Designing a minibinder against an Imm1 family immunity protein

How can a small protein grip a surface where acidic side chains, which prefer water, lie among aromatic rings, which prefer cover? That was the problem posed by the strands and loops of this site on an Imm1 family immunity protein from an uncultured Jatrophihabitans species. Every structure and every effect on binding described here was computed, not measured.

Target sequence: MTDVTMTWDGDDGEVVNPPVEELVRRIRALDGQRLTIVTLQSETGYFAVGGSAFDGLVVYADLGDGDFWSVLSPVTSSTRTVTVVAGGQPGDYEERLVTTAEVAVSAATQFLASGTLSGDAEWIKS

Starting binder, 66 residues: MPKVKLHFAQPGGESEWFTFEQAKELLKDQSEYTKRELERWEKRGKETYLRVPVKIDPSLIEKVKQ

Backbone model:
Amino acid sequence: MTDVTMTWDGDDGEVVNPPVEELVRRIRALDGQRLTIVTLQSETGYFAVGGSAFDGLVVYADLGDGDFWSVLSPVTSSTRTVTVVAGGQPGDYEERLVTTAEVAVSAATQFLASGTLSGDAEWIKS
Amino acid sequence: MPKVKLHFAQPGGESEWFTFEQAKELLKDQSEYTKRELERWEKRGKETYLRVPVKIDPSLIEKVKQ
Repeated sequence: MTDVTMTWDGDDGEVVNPPVEELVRRIRALDGQRLTIVTLQSETGYFAVGGSAFDGLVVYADLGDGDFWSVLSPVTSSTRTVTVVAGGQPGDYEERLVTTAEVAVSAATQFLASGTLSGDAEWIKS
Repeated sequence: MPKVKLHFAQPGGESEWFTFEQAKELLKDQSEYTKRELERWEKRGKETYLRVPVKIDPSLIEKVKQ
């Protein structure tokens, strides 16, 4: 049995083995300012959602296979960069890596349940 | 000794492993969240993973690896 630890910024909290409803609520509360990141970490994997649920989220993961995986946007393939604040740090991300809250919630829920990236989202390897 | 995998998002998009001491020095001017995450996982004695969304001066990377 493998624990998953959820962490977030703002008040810098954590919950071990969070209820899925709490994970969803915290992702949907990301505003890119006070609340900018939610992470899930297990012994073998790392999953993060950063940015604003209202303006755009970046979703990325490492399953211990040596690569970082990022979710592709369902709506654009643009490689122009935009600024996304994740973990309180502004960074430049290609628009094609900035996705919606619905995609982020679905991907995070699947990672929490199974530790996998397979599913309805499209992923690109770094 | 437990280590931190940093993923640098600048051109190249590379990942590299550092000790917690190296990672703290490399990221000392970053957000308070980043610094607290490093300390949290160091106390737990577990490997952790962080994405670095800003450019880090390559000379600083070289310095901390020495």

The starting binder had no reliable docked position. At each step, mutations were made in the best binder so far, called the reference, and judged against it.

Step 1. Arg51→Phe + Val54→Pro was expected to enhance affinity and became the reference. A defined complex emerged. Phe51, on the binder's third strand, made a backbone hydrogen bond to target Tyr46 and nestled against target Tyr46, Tyr60 and Tyr93, while Pro54, in the following loop, also met Tyr93. A nonpolar ring plausibly suited this aromatic patch better than arginine, though the two mutations shared the credit.

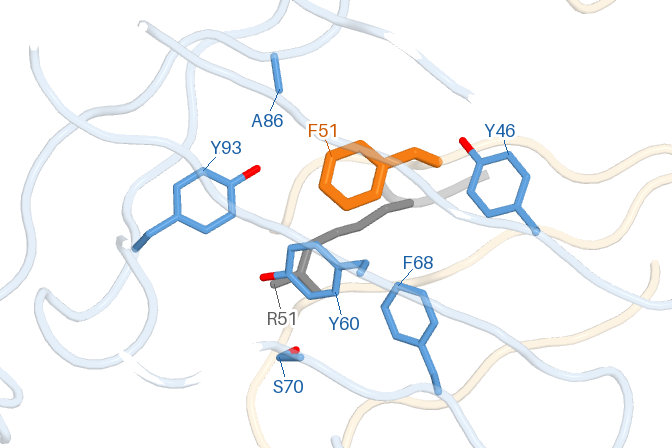
Arg51→Phe near target Tyr46, Tyr60 and Tyr93, with the old side chain gray, the new one orange and target residues blue. Throughout, dashed lines are the polar contacts of just the one model drawn; some don't hold up in repeat predictions, and the text doesn't count them.

Step 2. Tyr33→Asn + Arg44→Lys, both in the second helix, was expected to reduce affinity sharply. Tyr33 had rested on target Asp9, Ile37 and Gly87, and Arg44 had formed a salt bridge with target Glu14. The variant no longer docked convincingly. Lysine kept the charge, so the lost ring was a natural but unproven suspect.

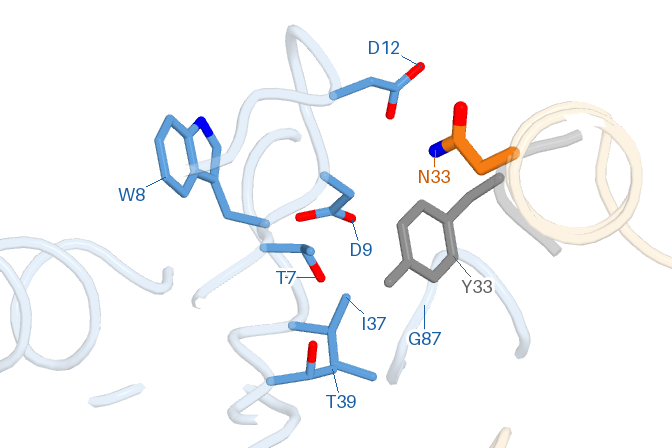
Tyr33→Asn, overlaid on the earlier pose, near target Asp9, Ile37 and Gly87.

Step 3. Lys5→Arg + Tyr33→Glu was also expected to hurt badly, leaving no credible complex. Arginine could in principle have kept the salt bridge from Lys5, on the first strand, to target Asp62. Glutamate, however, replaced a ring with a negative charge beside target Asp9, the likelier problem.

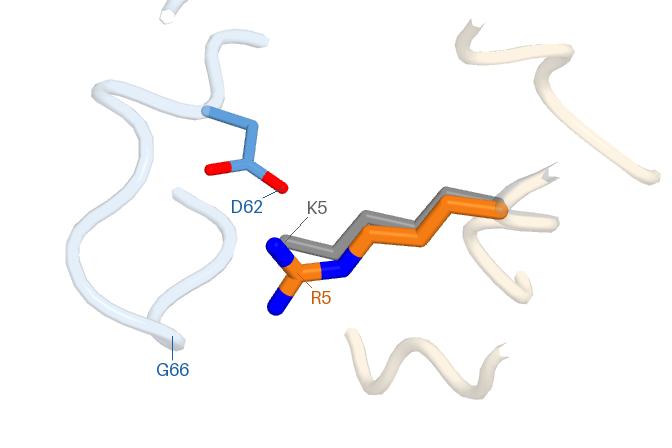
Lys5→Arg, overlaid on the earlier pose, near target Asp62 and Gly66.

Step 4. With Lys5→Gln alone, affinity was expected to fall. The neutral amide gave up the Asp62 salt bridge and leaned on target Phe68. Binder Tyr33 gained contacts with target Thr7 and Trp8, but binder Tyr49 lost its backbone bond to target Gln41. Either loss could have mattered.

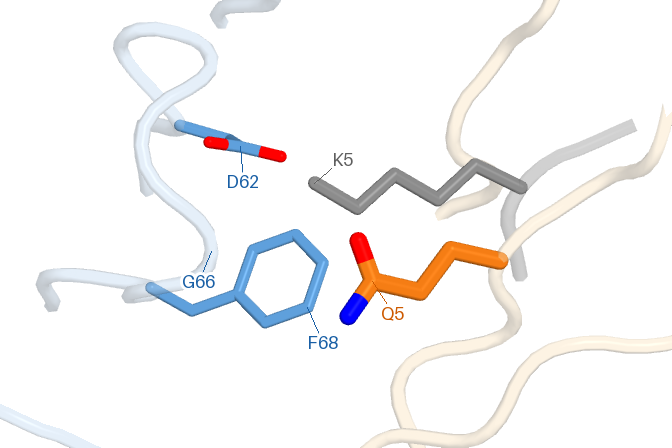
Lys5→Gln near target Asp62 and Phe68.

Step 5. Lys5→Met + Arg36→Asp was expected to hurt, and its placement became uncertain. The pair removed the positive partners of target Asp62 and Asp12. It also put an acid on the second helix where Arg36 had met Asp12, inviting repulsion.

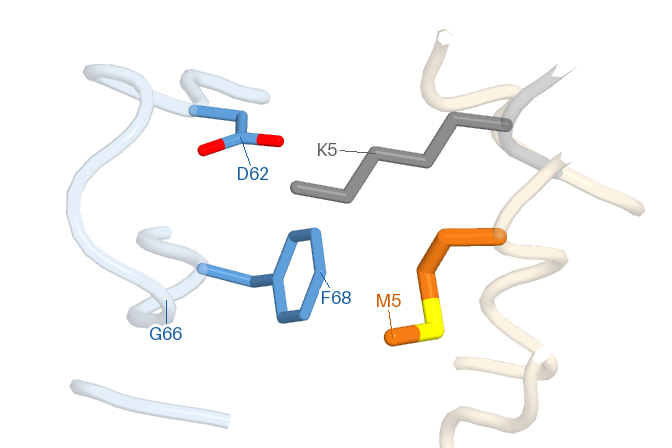
Lys5→Met near target Asp62, Gly66 and Phe68.

Step 6. Pro54→Thr was expected to make little difference, so proline stayed. The loop residue moved from target Tyr93 to Gln89, while binder Ala9 took up Tyr93 in place of Tyr60 and binder His7 bonded to target Asp62. These exchanges apparently balanced.

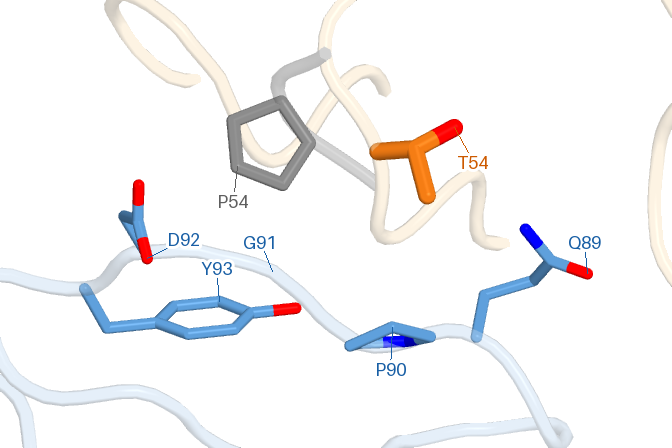
Pro54→Thr near target Gln89 and Tyr93.

Step 7. Lys5→Asp + Lys55→His was expected to reduce affinity. Lys5 had paired with target Asp62, and loop residue Lys55 had lain against target Asp92. No dependable pose remained, perhaps because aspartate now faced another acid.

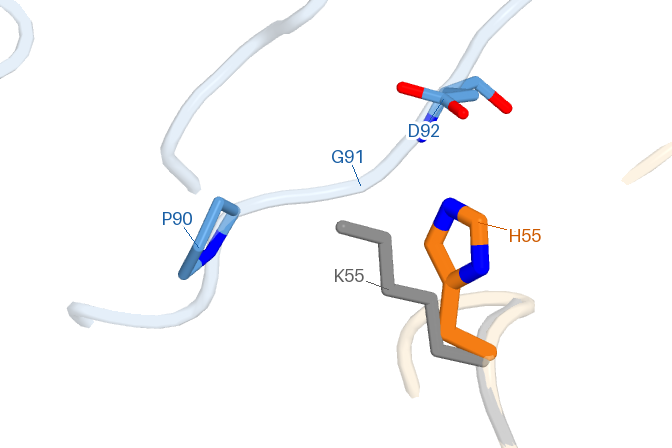
Lys55→His near target Pro90, Gly91 and Asp92.

Step 8. For Pro53→Arg, the expectation was lower affinity. Arginine reached target Tyr93 instead of Gln89, while binder Pro54 lost Tyr93 and binder Ala9 lost target Tyr60. Compact, rigid proline may have held this loop in a more useful shape.

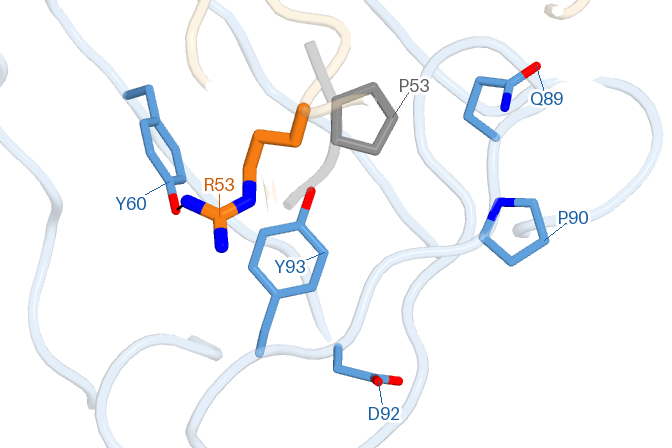
Pro53→Arg near target Gln89 and Tyr93.

Step 9. Lys55→Ser was expected to help and was carried forward. Serine gave up the contact with target Asp92 and found no lasting replacement. Elsewhere, binder His7 hydrogen-bonded to target Asp62 and binder Phe51 reached target Ala48. The benefit seemed indirect, perhaps a better seating of the binder's strands.

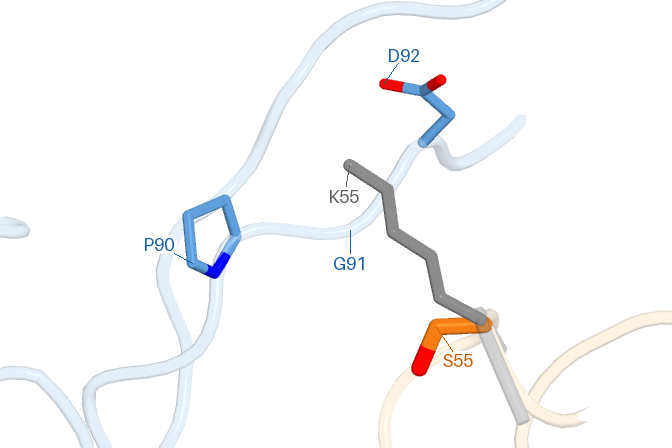
Lys55→Ser near target Gly91 and Asp92.

Step 10. Thr48→Ala, on the third strand, was expected neither to help nor to hurt, and was set aside. Threonine had hydrogen-bonded to target Gln41, which alanine only grazed. That bond seemed dispensable, possibly offset by new ones from binder Gln30 and Ser55 to target Gln89.

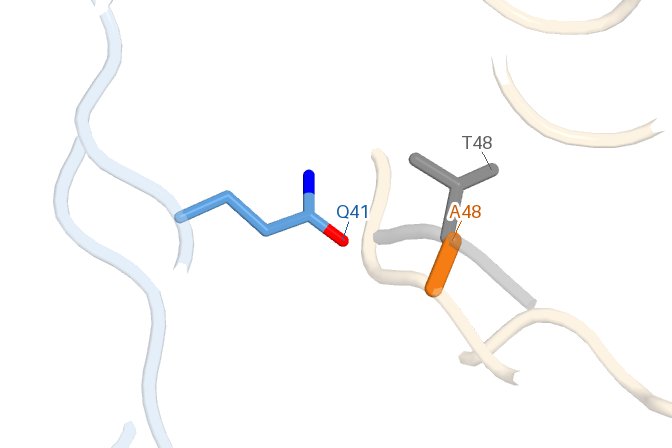
Thr48→Ala beside target Gln41.

Step 11. Gly12→Leu + Tyr49→Phe was expected to lower affinity. Loop residue Leu12 found target Leu97, but on the third strand, Phe49 lacked tyrosine's hydrogen bonds to the backbone of target Glu43 and Thr44. It also lost its own backbone bond to target Gln41 and shifted toward Asp62 and Phe68. The missing hydroxyl was a plausible cause, though not isolated.

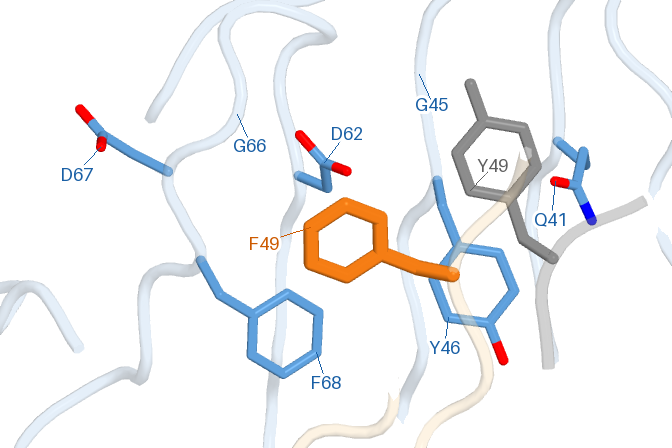
Tyr49→Phe near target Gln41, Tyr46, Asp62 and Phe68.

Step 12. Tyr33→Phe + Pro53→Ile was expected to hurt. Phe33 kept target Asp9 and Ile37 but traded Gly87 for Trp8, and Ile53 let go of target Gln89. Binder His7 also left target Tyr46 and Asp62 for Ser126. Keeping a ring at position 33 preserved docking here, yet the interface slipped.

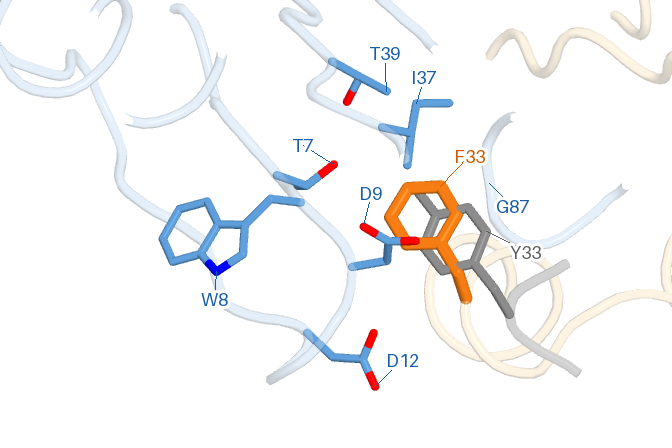
Tyr33→Phe near target Trp8, Asp9, Ile37 and Gly87.

Step 13. Gly13→Ile + Pro54→Ser left expected affinity about level and was not kept. Gly13, in a loop, had brushed target Ser126, whereas isoleucine had no steady partner. Ser54 exchanged target Gly91 and Tyr93 for Gln89. Both mutations could have been neutral, or their effects could have cancelled.

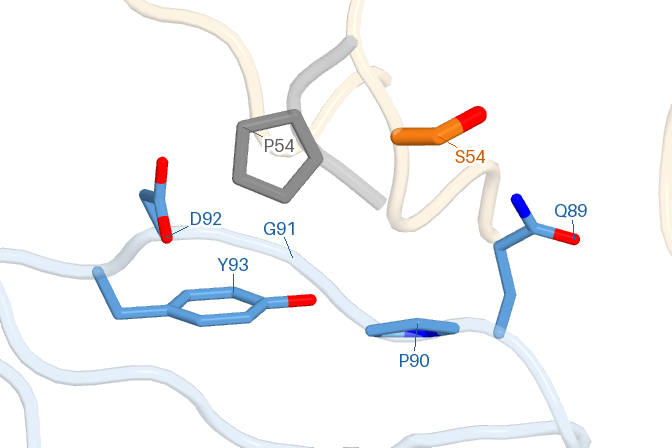
Pro54→Ser near target Gln89, Gly91 and Tyr93.

Step 14. His7→Asn + Thr48→Ala was expected to enhance affinity, giving a new reference. On the first strand, Asn7 kept the hydrogen bond to target Asp62 and the packing on Phe68 but released Tyr46. Ala48 again barely reached target Gln41. Since Thr48→Ala alone had been neutral, the gain probably came from asparagine, a smaller donor that may have fitted better beside the acid.

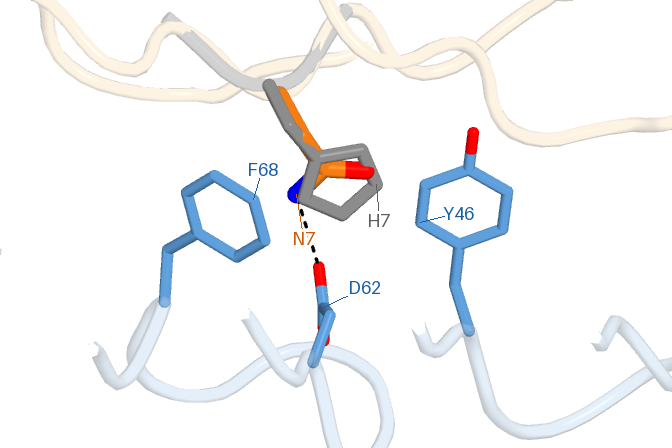
His7→Asn near target Tyr46, Asp62 and Phe68.

Step 15. Glu62→Lys, in the binder's third helix, was expected to leave affinity essentially unchanged, and glutamate stayed. Neither side chain held a target contact, so added positive charge this far from the site apparently offered little.

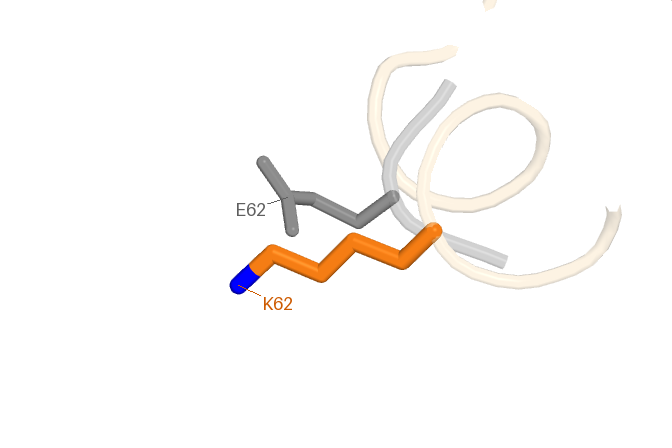
Binder Glu62→Lys, with no target residue close enough to be drawn.

Step 16. Affinity was expected to drop with Phe51→Trp + Pro54→Val. Tryptophan kept the backbone bond to target Tyr46 and reached Val58 and Ala86, but lost Phe68. Val54 moved from target Tyr93 to Gln89, and binder Ser31 lost its hold on target Gly88 and Gln89. The bulkier ring may have displaced the binder, although the proline was gone too.

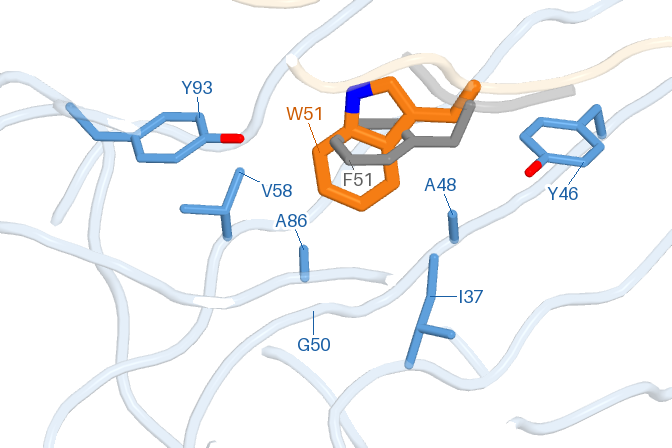
Phe51→Trp near target Ile37, Tyr46, Val58 and Ala86.

Step 17. Lys5→Met + Arg40→Val was expected to have little net effect and was not adopted. Met5 traded the Asp62 salt bridge for packing on target Gly66. On the second helix, Val40 lost arginine's links to target Glu14 and the Asp12 backbone. New contacts, including a backbone bond from binder Phe8 to target Ser126, may have compensated. Neither salt bridge seemed indispensable in this reference.

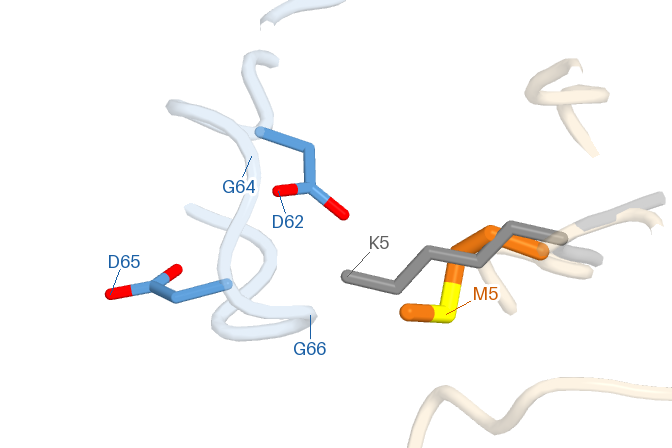
Lys5→Met near target Asp62 and Gly66.

Step 18. Tyr33→Val + Phe51→Glu was expected to reduce affinity drastically, and no trustworthy complex formed. Both rings had covered target Ile37, and Phe51 had also filled the patch around target Tyr46, Tyr60, Phe68 and Tyr93. Valine offered less surface, and burying glutamate there would presumably have been costly.

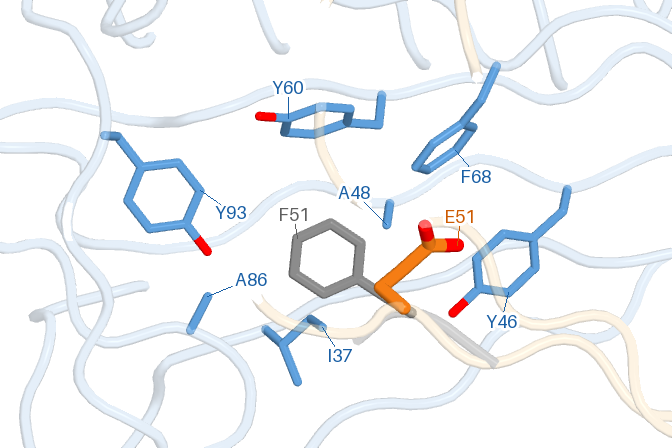
Phe51→Glu, overlaid on the earlier pose, among target Ile37, Tyr46, Tyr60, Phe68 and Tyr93.

Step 19. Gly13→Ile, this time alone, was expected to enhance affinity greatly and was kept. Neither residue held a target contact. Binder Gln30 gained a bond to target Gln89 and binder Arg40 met target Thr7, while binder Ser31 and Phe51 lost target Gly88 and Tyr93, respectively. These shifts did not explain so large a gain. Isoleucine may have stiffened the loop, an effect perhaps masked in step 13 by Ser54 or the different reference.

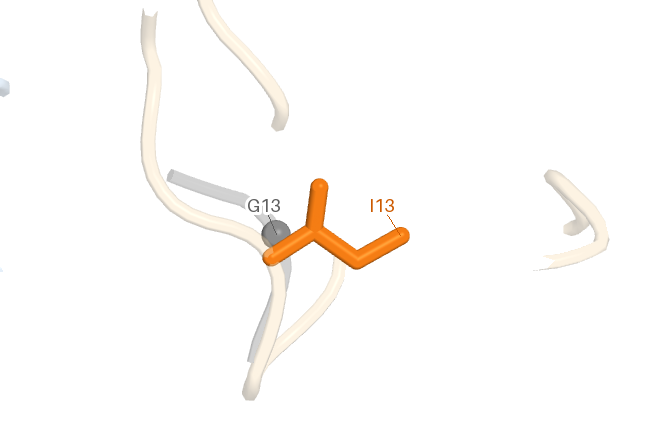
Gly13→Ile, with no target residue close enough to be drawn.

That variant was the best overall, with a confidently modelled interface and a far better predicted standing than the start. It carried His7→Asn + Gly13→Ile + Thr48→Ala + Arg51→Phe + Val54→Pro + Lys55→Ser.

Final binder: MPKVKLNFAQPGIESEWFTFEQAKELLKDQSEYTKRELERWEKRGKEAYLFVPPSIDPSLIEKVKQ

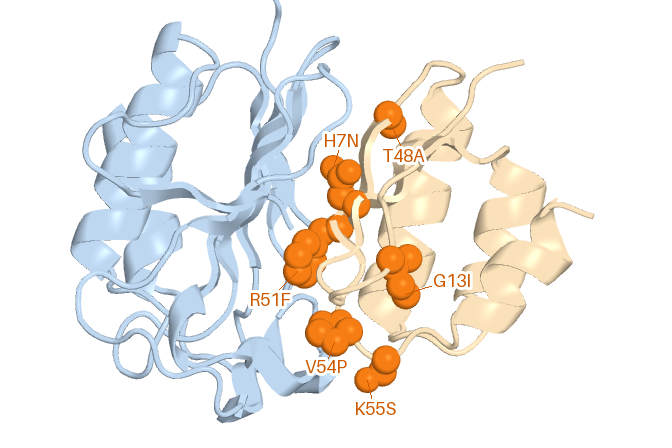
The whole final complex, with the target pale blue, the binder pale orange and side chains that differ from the start as orange spheres.

So what did this target want? The predictions favored a binder strand making backbone bonds to target Gln41 and Tyr46, with tyrosine at position 49 and phenylalanine at 51 covering the aromatic patch. They favored another tyrosine at 33 over target Ile37, and a small hydrogen-bond donor at 7 for target Asp62. Around this core, binder Lys5, Arg36, Arg40 and Arg44 answered target Asp62, Asp12 and Glu14, although the charges at 5 and 40 could be given up together. In the loops, the predictions favored proline at 53, serine at 55 and isoleucine at 13, with proline at 54 useful at first but replaceable. They argued against acids at 5, 33, 36 or 51, removing the ring at 33 and enlarging the one at 51, with the caution that each of those warnings came from paired mutations.